The target is a DUF523 domain-containing protein from Candidatus Bathyarchaeota archaeon, and the binder is a 73-residue minibinder.

Target sequence: MKPKVVISKCIEFDHSRWDGRIVSSEFVKRLNAYVDFEHVCPEVEIGLGVPRNPIRIVSTDGKLRLMQLTTDLDVTDKILSFTRSFLDSLPEVDGFILKSRSPTCAIKDAKVYLSKDQDVLRISKGPGFFGHTVLERFPLLAIEDEERLWNPRVGEDFMTKIFALAHSRKTKASDSSD
Starting binder sequence: NHSPRTIALIDKLRKVINELSFVDTKKARSLARRARKVLSKLEKGEEVNMFEVYELLGETKAFLEEYKRRKNQ

Nothing here was measured in a laboratory: the structures and the effects on binding are all computational predictions.

The first variant carried three swaps on the binder's helix 3: F51I, Y54R and R70V. In the parent, F51 lay against the target's Y34, Y54 rested on the target's E156, M159 and F163, and R70 formed a salt bridge with the target's D175. With these swaps, the hold of the binder on the target was predicted to loosen by a large margin, so the parent stayed. The model could not place the variant reliably, leaving no new contacts to read. Replacing aromatic Y54 with a charged arginine beside greasy M159 and F163 may have contributed, but the three effects cannot be separated.

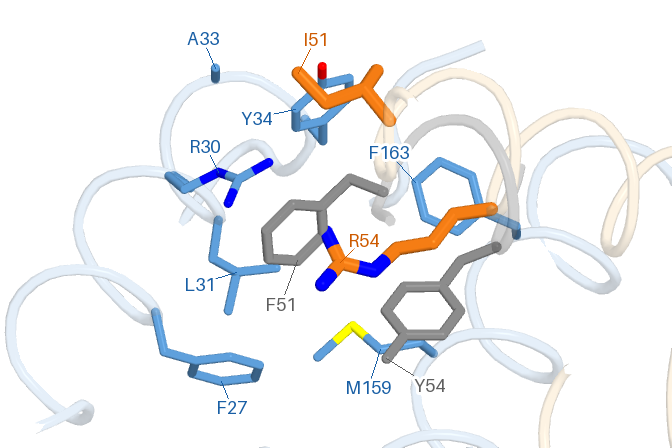
Y54R and F51I laid onto the earlier pose, old side chains gray, new ones orange and target residues blue, including Y34, M159 and F163. Only one of the repeated predictions is pictured each time, with dashes for its possible hydrogen bonds; the text counts only contacts that most of the models share.

The next variant combined L9A on helix 1 with E52P and E59P on helix 3. In the parent, L9 touched the target's E156 and E59 lay along the target's H167, while E52 had no steady contact with the target. The computed read on this trio was probably a loss in affinity, and a large one; the parent was kept. Again no dependable pose emerged. Proline disrupts helices when placed within them, so E59P in particular may have disturbed helix 3, though the swaps were not tested singly.

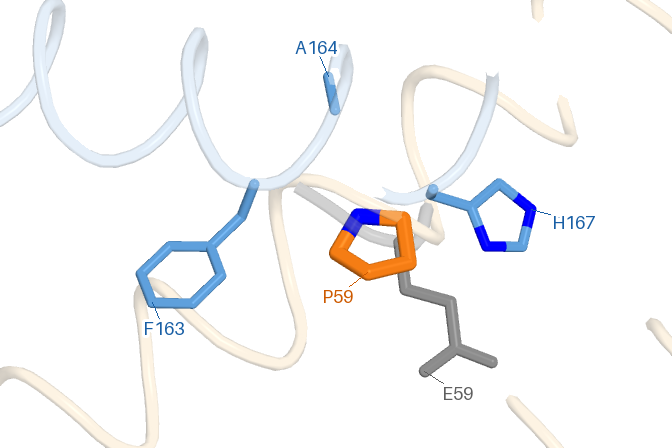
E59P, with the target's F163, A164 and H167.

Y54N, L57A and R70L followed, all on helix 3. Y54 still covered the target's E156, M159 and F163, L57 made only slight contact with the target's T160, and R70 still paired with the target's D175. The model said this combination weakened the interface with the target severely, and the parent remained in place. The variant's position on the target was too uncertain to interpret. Asparagine is smaller than tyrosine and has no ring, so lost cover over M159 and F163 is one plausible cause among three changes.

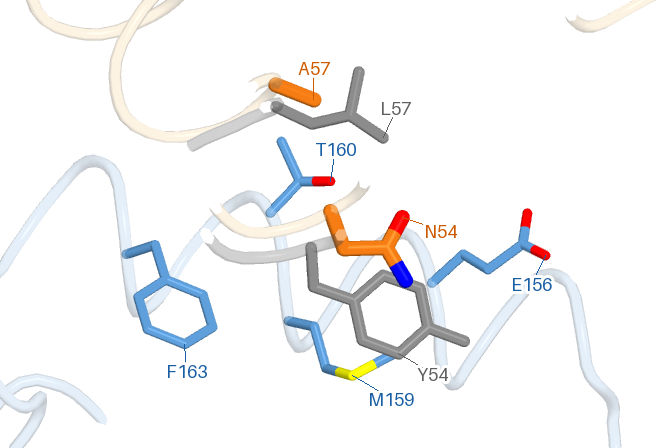
Y54N and L57A, with the target's E156, M159, T160 and F163.

A single swap came next: L20S, on helix 1, at a position with no steady contact with the target. Basically, L20S pushed predicted binding downward, a plain loss but not a drastic one, and the parent was retained. S20 did not touch the target either, and the binder's K12 even gained a contact with the target's E156. The interface contacts therefore did not explain the result. Swapping a greasy side chain for a polar one may have weakened the binder's own packing.

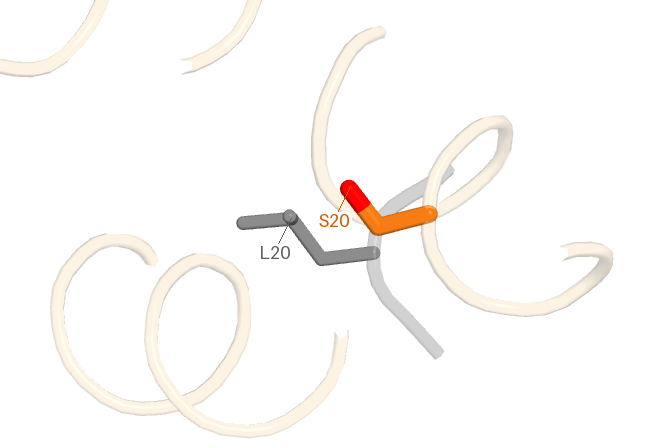
L20S, at a site where no target residue was close enough to be drawn.

F51H returned to helix 3, where F51 rested on the target's Y34. The binder was changed by this one swap, and what followed for predicted binding was enhancement, by a large margin. The variant became the new parent. H51 kept contact with the target's Y34 and added F163. On helix 1, R5 now lay against the target's R30, and K12 against E156 and D157. Histidine keeps an aromatic ring but is smaller and more polar than phenylalanine, which may have suited this spot.

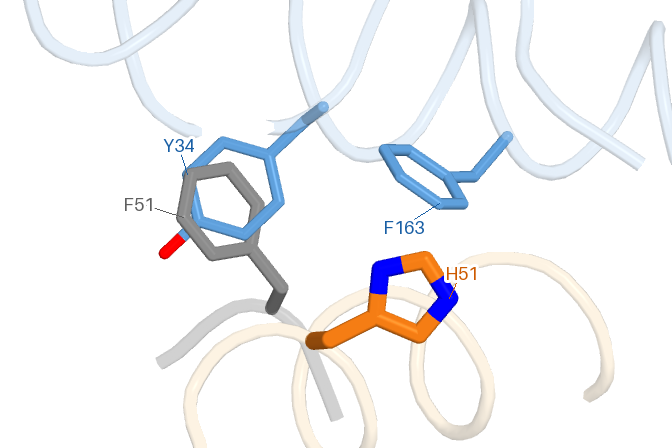
F51H, the old binder laid onto the new pose, with the target's Y34 and F163.

D11E lengthened an acidic side chain on helix 1. D11 both touched the target's R153 and formed a salt bridge with it. With D11E, the hold of the binder on the target was predicted to loosen greatly, and the parent was not replaced. No trustworthy pose was found. Because glutamate carries the same negative charge, charge alone could not account for the loss; its extra length may have fitted poorly here.

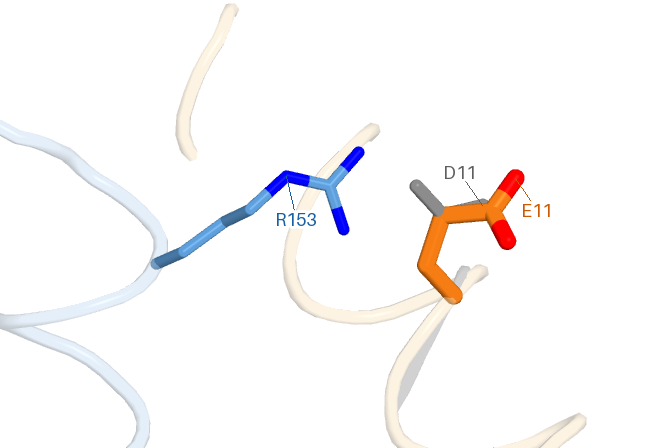
D11E laid onto the earlier pose, with the target's R153.

G58A added a single methyl group on helix 3. G58 came only lightly into contact with the target's T160, F163 and A164. The computed read on G58A was probably a loss in affinity, again a large one, and the parent carried on unchanged. The model gave no settled placement for the variant. Glycine has no side chain, so there may have been little room for even a small one at this close approach.

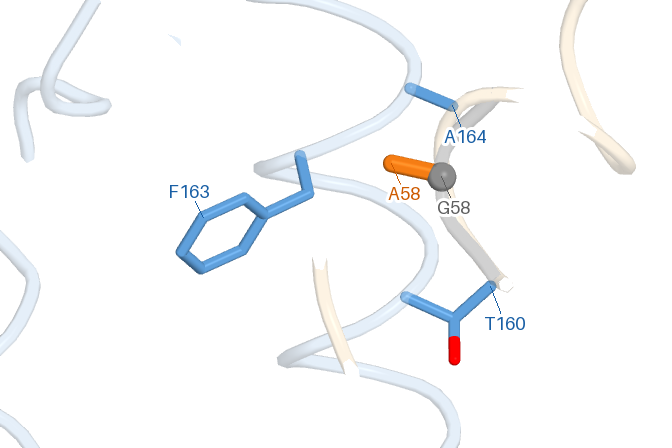
G58A laid onto the earlier pose, with the target's T160, F163 and A164.

A8I enlarged a small side chain on helix 1. A8 sat against the target's P152 and R153. The model said A8I strengthened the interface with the target, a plain gain, and the variant became the parent. I8 kept both contacts and reached E156 as well. Around it, K12 gained a hydrogen bond to the target's T160, while R5 exchanged its salt bridge with E156 for simple contact, L9 lost its contact with E156, and K15 came near the like-charged R153. The larger greasy surface of isoleucine probably helped.

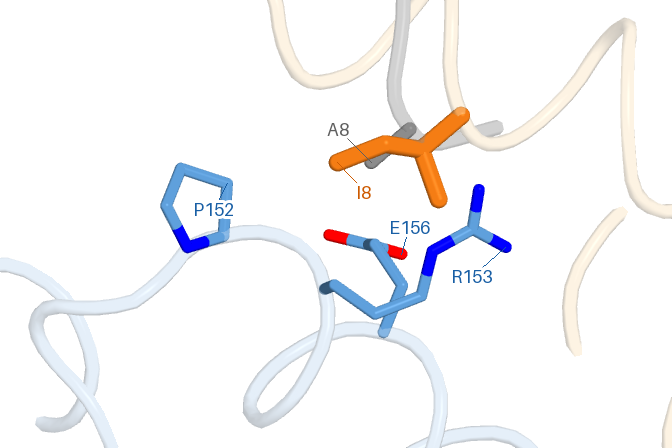
A8I, with the target's P152, R153 and E156.

I8Y, M50V and L57E were then made together. I8 covered the target's P152, R153 and E156 from helix 1; on helix 3, M50 lay against the target's Y34 and L57 lightly met T160. Basically, this trio pushed predicted binding sharply downward, so the parent with I8 was kept. No reliable pose was available. Tyrosine is much bulkier than isoleucine and may have fitted poorly at position 8, but the other two swaps could equally have been responsible.

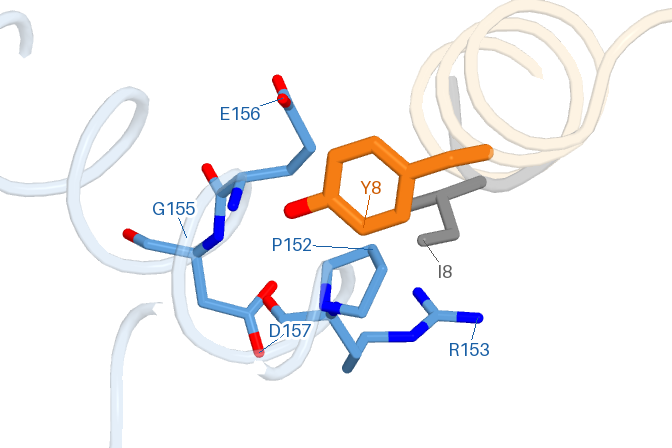
I8Y laid onto the earlier pose, with the target's P152, R153, G155, E156 and D157.

The following variant joined D11S on helix 1 to E55A and L57V on helix 3. D11 held its salt bridge with the target's R153. E55 lay against the target's F163, and its side chain made a hydrogen bond to the backbone of the target's M1. L57 only grazed T160. The binder was changed by all three swaps, and what followed for predicted binding was severe impairment; the parent stood. The variant had no dependable pose. Removing two acidic side chains that had polar partners was a likely contributor.

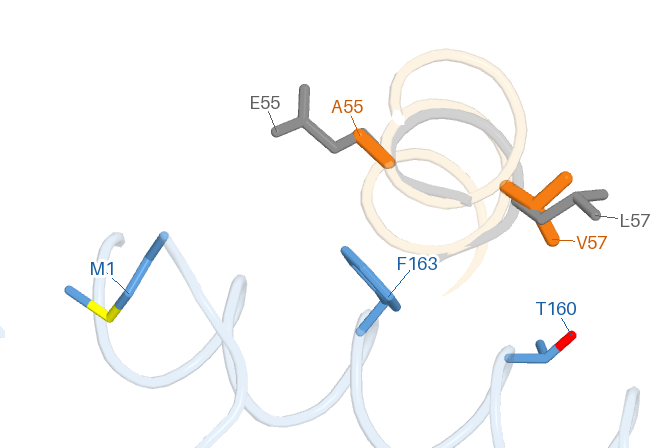
E55A and L57V, with the target's M1, T160 and F163.

Y54I, E55N and G58W changed three helix 3 positions at once. In the current parent, Y54 hydrogen-bonded to the target's R30 and E156 and lay against Y34, E156, M159 and F163. E55 engaged M1 and F163 as before, and G58 made its light contacts with T160, F163 and A164. With these swaps, the hold of the binder on the target was predicted to loosen greatly, and the parent persisted. The pose could not be trusted. Isoleucine cannot make the side-chain hydrogen bonds of tyrosine, and tryptophan is far larger than glycine; either change might have hurt.

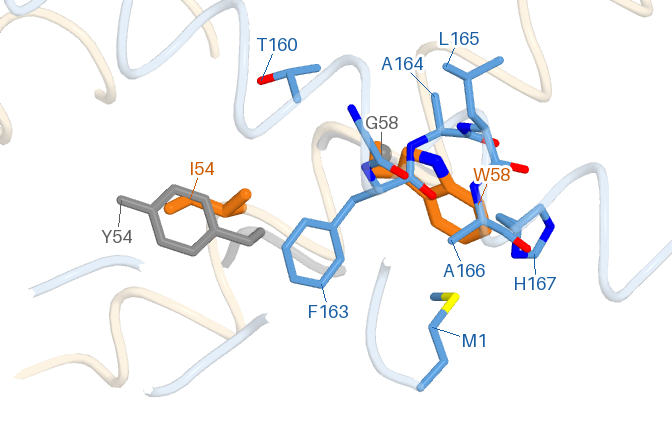
Y54I and G58W laid onto the earlier pose, with nearby target residues including M1, T160, F163 and H167.

Next came R5Y and K12L on helix 1, with H51F on helix 3. R5 lay against the target's R30 and E156, with its charge close to the like charge of R30. K12 touched E156, paired with D157 and hydrogen-bonded to T160. H51 rested on Y34 and F163, its side chain hydrogen-bonded to the backbone of M1. The computed read on this set was probably a large loss in affinity, and the parent was kept. Y5 touched the target's R30, P152 and E156, and F51 covered K2, Y34 and F163, but L12 met its neighbors only faintly. Losing lysine's positive charge near D157 may have mattered most, though the trial did not isolate it.

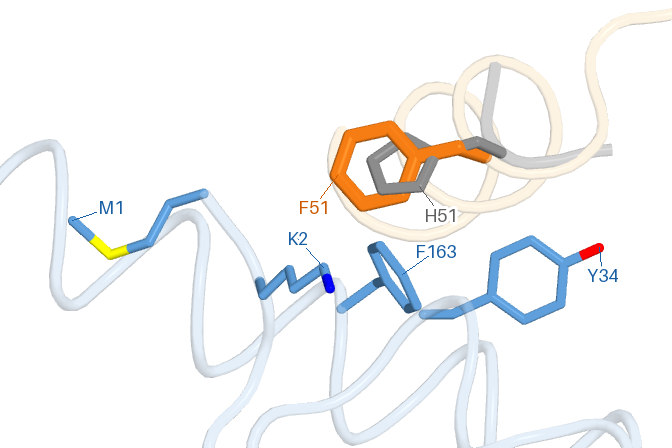
H51F, with the target's M1, K2, Y34 and F163.

L9M replaced one greasy side chain on helix 1 with another. L9 made only marginal contact with the target's E156. The model said L9M left the interface with the target essentially intact, so the parent was not updated. M9 rested more fully on E156. Methionine and leucine are similar in size and polarity, which probably explains the small effect.

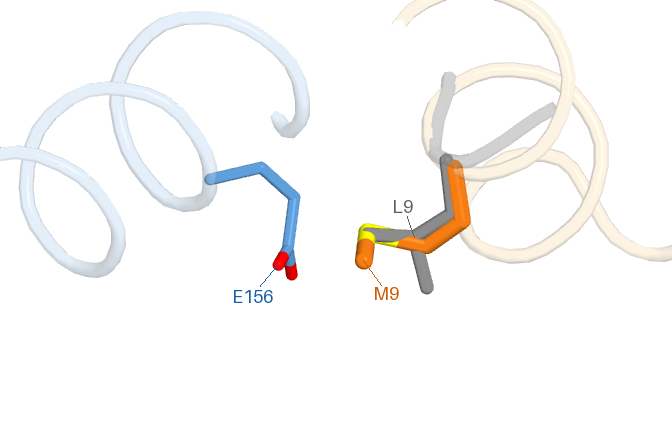
L9M, with the target's E156.

D11Q, Y54W and E55W came as a group. D11 was paired with the target's R153, Y54 had its hydrogen bonds to R30 and E156 and its broad contact with Y34, E156, M159 and F163, and E55 engaged M1 and F163. Basically, the group pushed predicted binding far downward, and the parent was unchanged. No confident placement resulted. Glutamine lacks the negative charge that D11 offered R153, and two tryptophans added much bulk; the trial could not say which counted more.

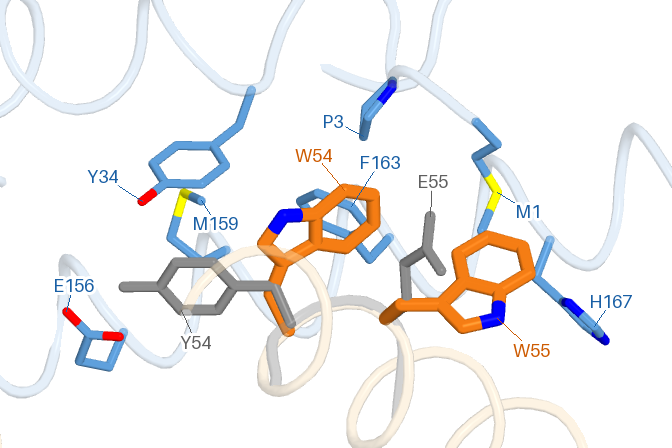
Y54W and E55W laid onto the earlier pose, with nearby target residues including M1, Y34, E156 and F163.

R5L and K12A on helix 1 were combined with E55Q on helix 3. R5 lay beside the target's R30 and E156, K12 served E156, D157 and T160, and E55 held M1 and F163. The binder was changed by the three swaps, and what followed for predicted binding was impairment, plain rather than extreme; the parent was retained. L5 still touched E156, A12 had no steady contact, and Q55 kept F163 but lost the hydrogen bond to M1. The loss of K12's charge and reach was a likely cause, shared perhaps with E55Q.

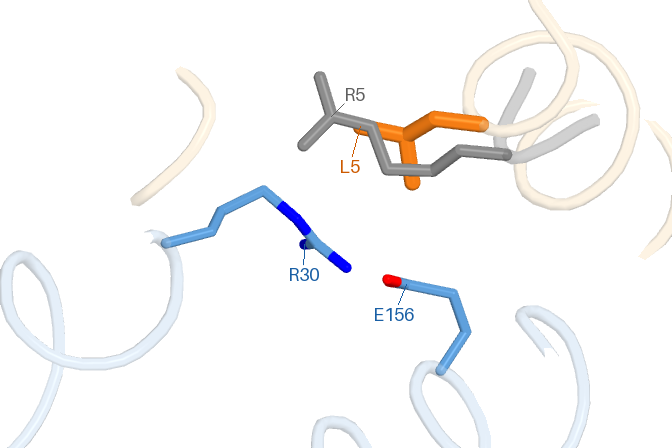
R5L, with the target's R30 and E156.

E55D tested the same helix 3 position alone. E55 touched the target's F163 and hydrogen-bonded through its side chain to the backbone of M1. With E55D, the hold of the binder on the target was predicted to loosen by a large margin, and the parent stayed. The variant had no reliable pose. Aspartate keeps the negative charge but is shorter, so reach may have been the problem.

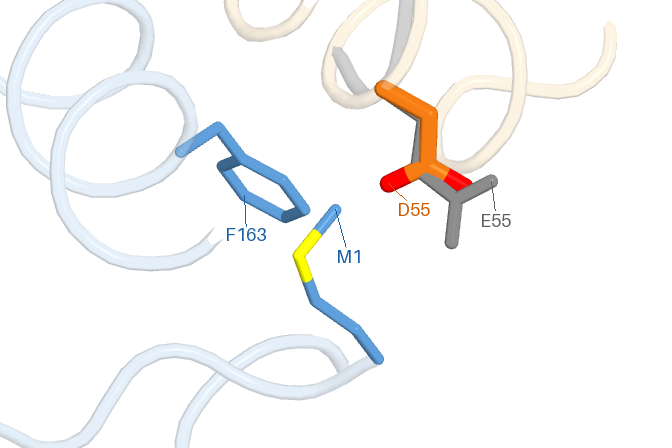
E55D laid onto the earlier pose, with the target's M1 and F163.

P4E and R5L on helix 1 were joined by H51M on helix 3. P4 lay against the target's P152, R5 sat by E156 and the like-charged R30, and H51 touched Y34 and F163 while bonding to the backbone of M1. The computed read on this trio was probably a gain in affinity, of plain size, and the variant became the parent. E4 kept P152, L5 kept E156 but left R30, and M51 covered K2, Y34 and F163 without the bond to M1. Removing the like charge near R30 may have helped, but the gain belonged to the three swaps together.

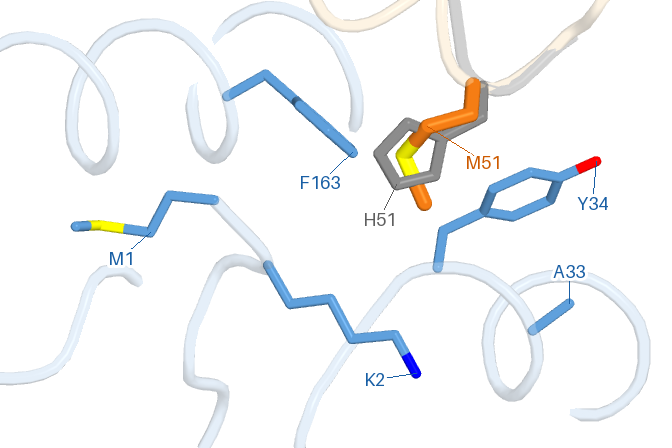
H51M, with the target's M1, K2, A33, Y34 and F163.

M50I altered the neighboring residue on helix 3, where M50 rested on the target's Y34. The model said M50I weakened the interface with the target, a plain loss, and the parent was kept. I50 had no steady contact with the target. M51 picked up R30 and L31, and K12 formed a salt bridge with E156, but L5 lost E156, D11 lost its salt bridge with R153, and K12 lost its hydrogen bond to T160. Isoleucine is branched and less flexible than methionine, which may explain the lost contact with Y34.

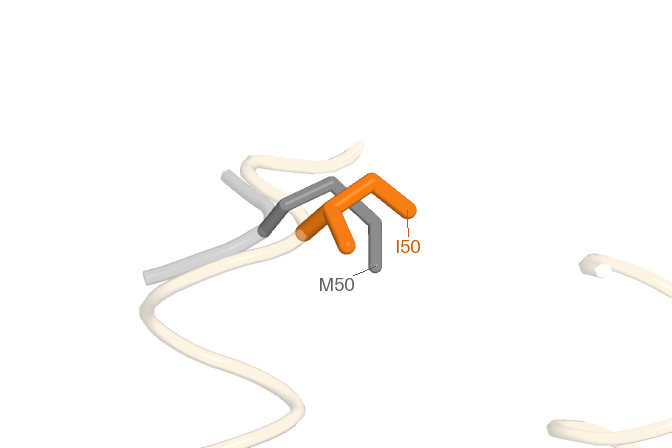
M50I, the old binder laid onto the new pose, with no target residue close enough to be drawn.

That was the last trial. The best design overall was the variant with P4E, R5L and H51M, built on the earlier A8I. It was predicted to bind far better than the starting design, from which it differed at positions 4, 5, 8 and 51.

Final binder sequence: NHSELTIILIDKLRKVINELSFVDTKKARSLARRARKVLSKLEKGEEVNMMEVYELLGETKAFLEEYKRRKNQ

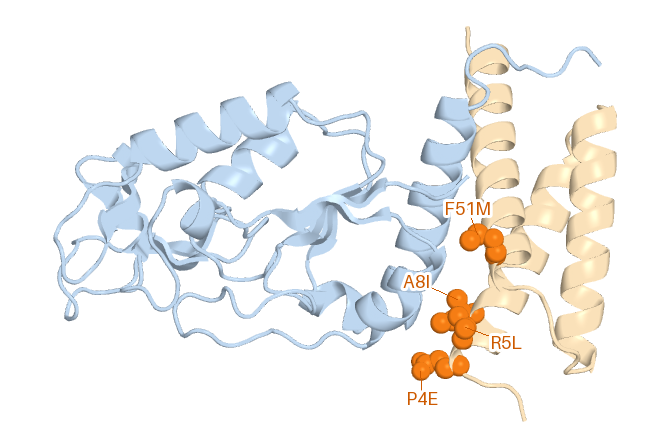
The whole final complex, target pale blue and binder pale orange, with the side chains that differ from the start as orange spheres.

The predictions favored a binder that laid two helices, 1 and 3, against this target. On helix 1, position 8 favored a medium-sized greasy side chain over P152, R153 and E156: isoleucine beat alanine, while tyrosine failed only in company. Position 11 favored aspartate facing R153, since even glutamate alone was costly. Position 12 probably needed a long, positive side chain near E156 and D157, as both variants without lysine lost, though each carried other swaps. Positions 4 and 5 accepted glutamate and leucine in the final design, but their separate worth was unknown, and position 9 tolerated leucine or methionine.

On helix 3, position 50 favored methionine against Y34. Position 51 was more adaptable: histidine clearly improved on phenylalanine, and methionine then served well as part of a winning trio. Position 54 probably needed tyrosine, which combined ring contacts with hydrogen bonds to R30 and E156; every replacement lost, but always alongside other swaps. Position 55 favored glutamate, whose length seemed to matter beside F163, even though its bond to M1 was absent from the final model. Position 58 favored glycine where the helix passed close to T160, F163 and A164. K61 and A62 also lined this surface, near T160, K161 and A164, but were never varied.

The predictions advised against adding bulk at position 58, shortening or lengthening the acidic side chains at 55 and 11, and giving up the positive charge at 12. Prolines within helix 3 were also best avoided, with the caution that they were tried only in combination. L20 carried one more lesson: a residue that never touched the target could still matter to predicted binding.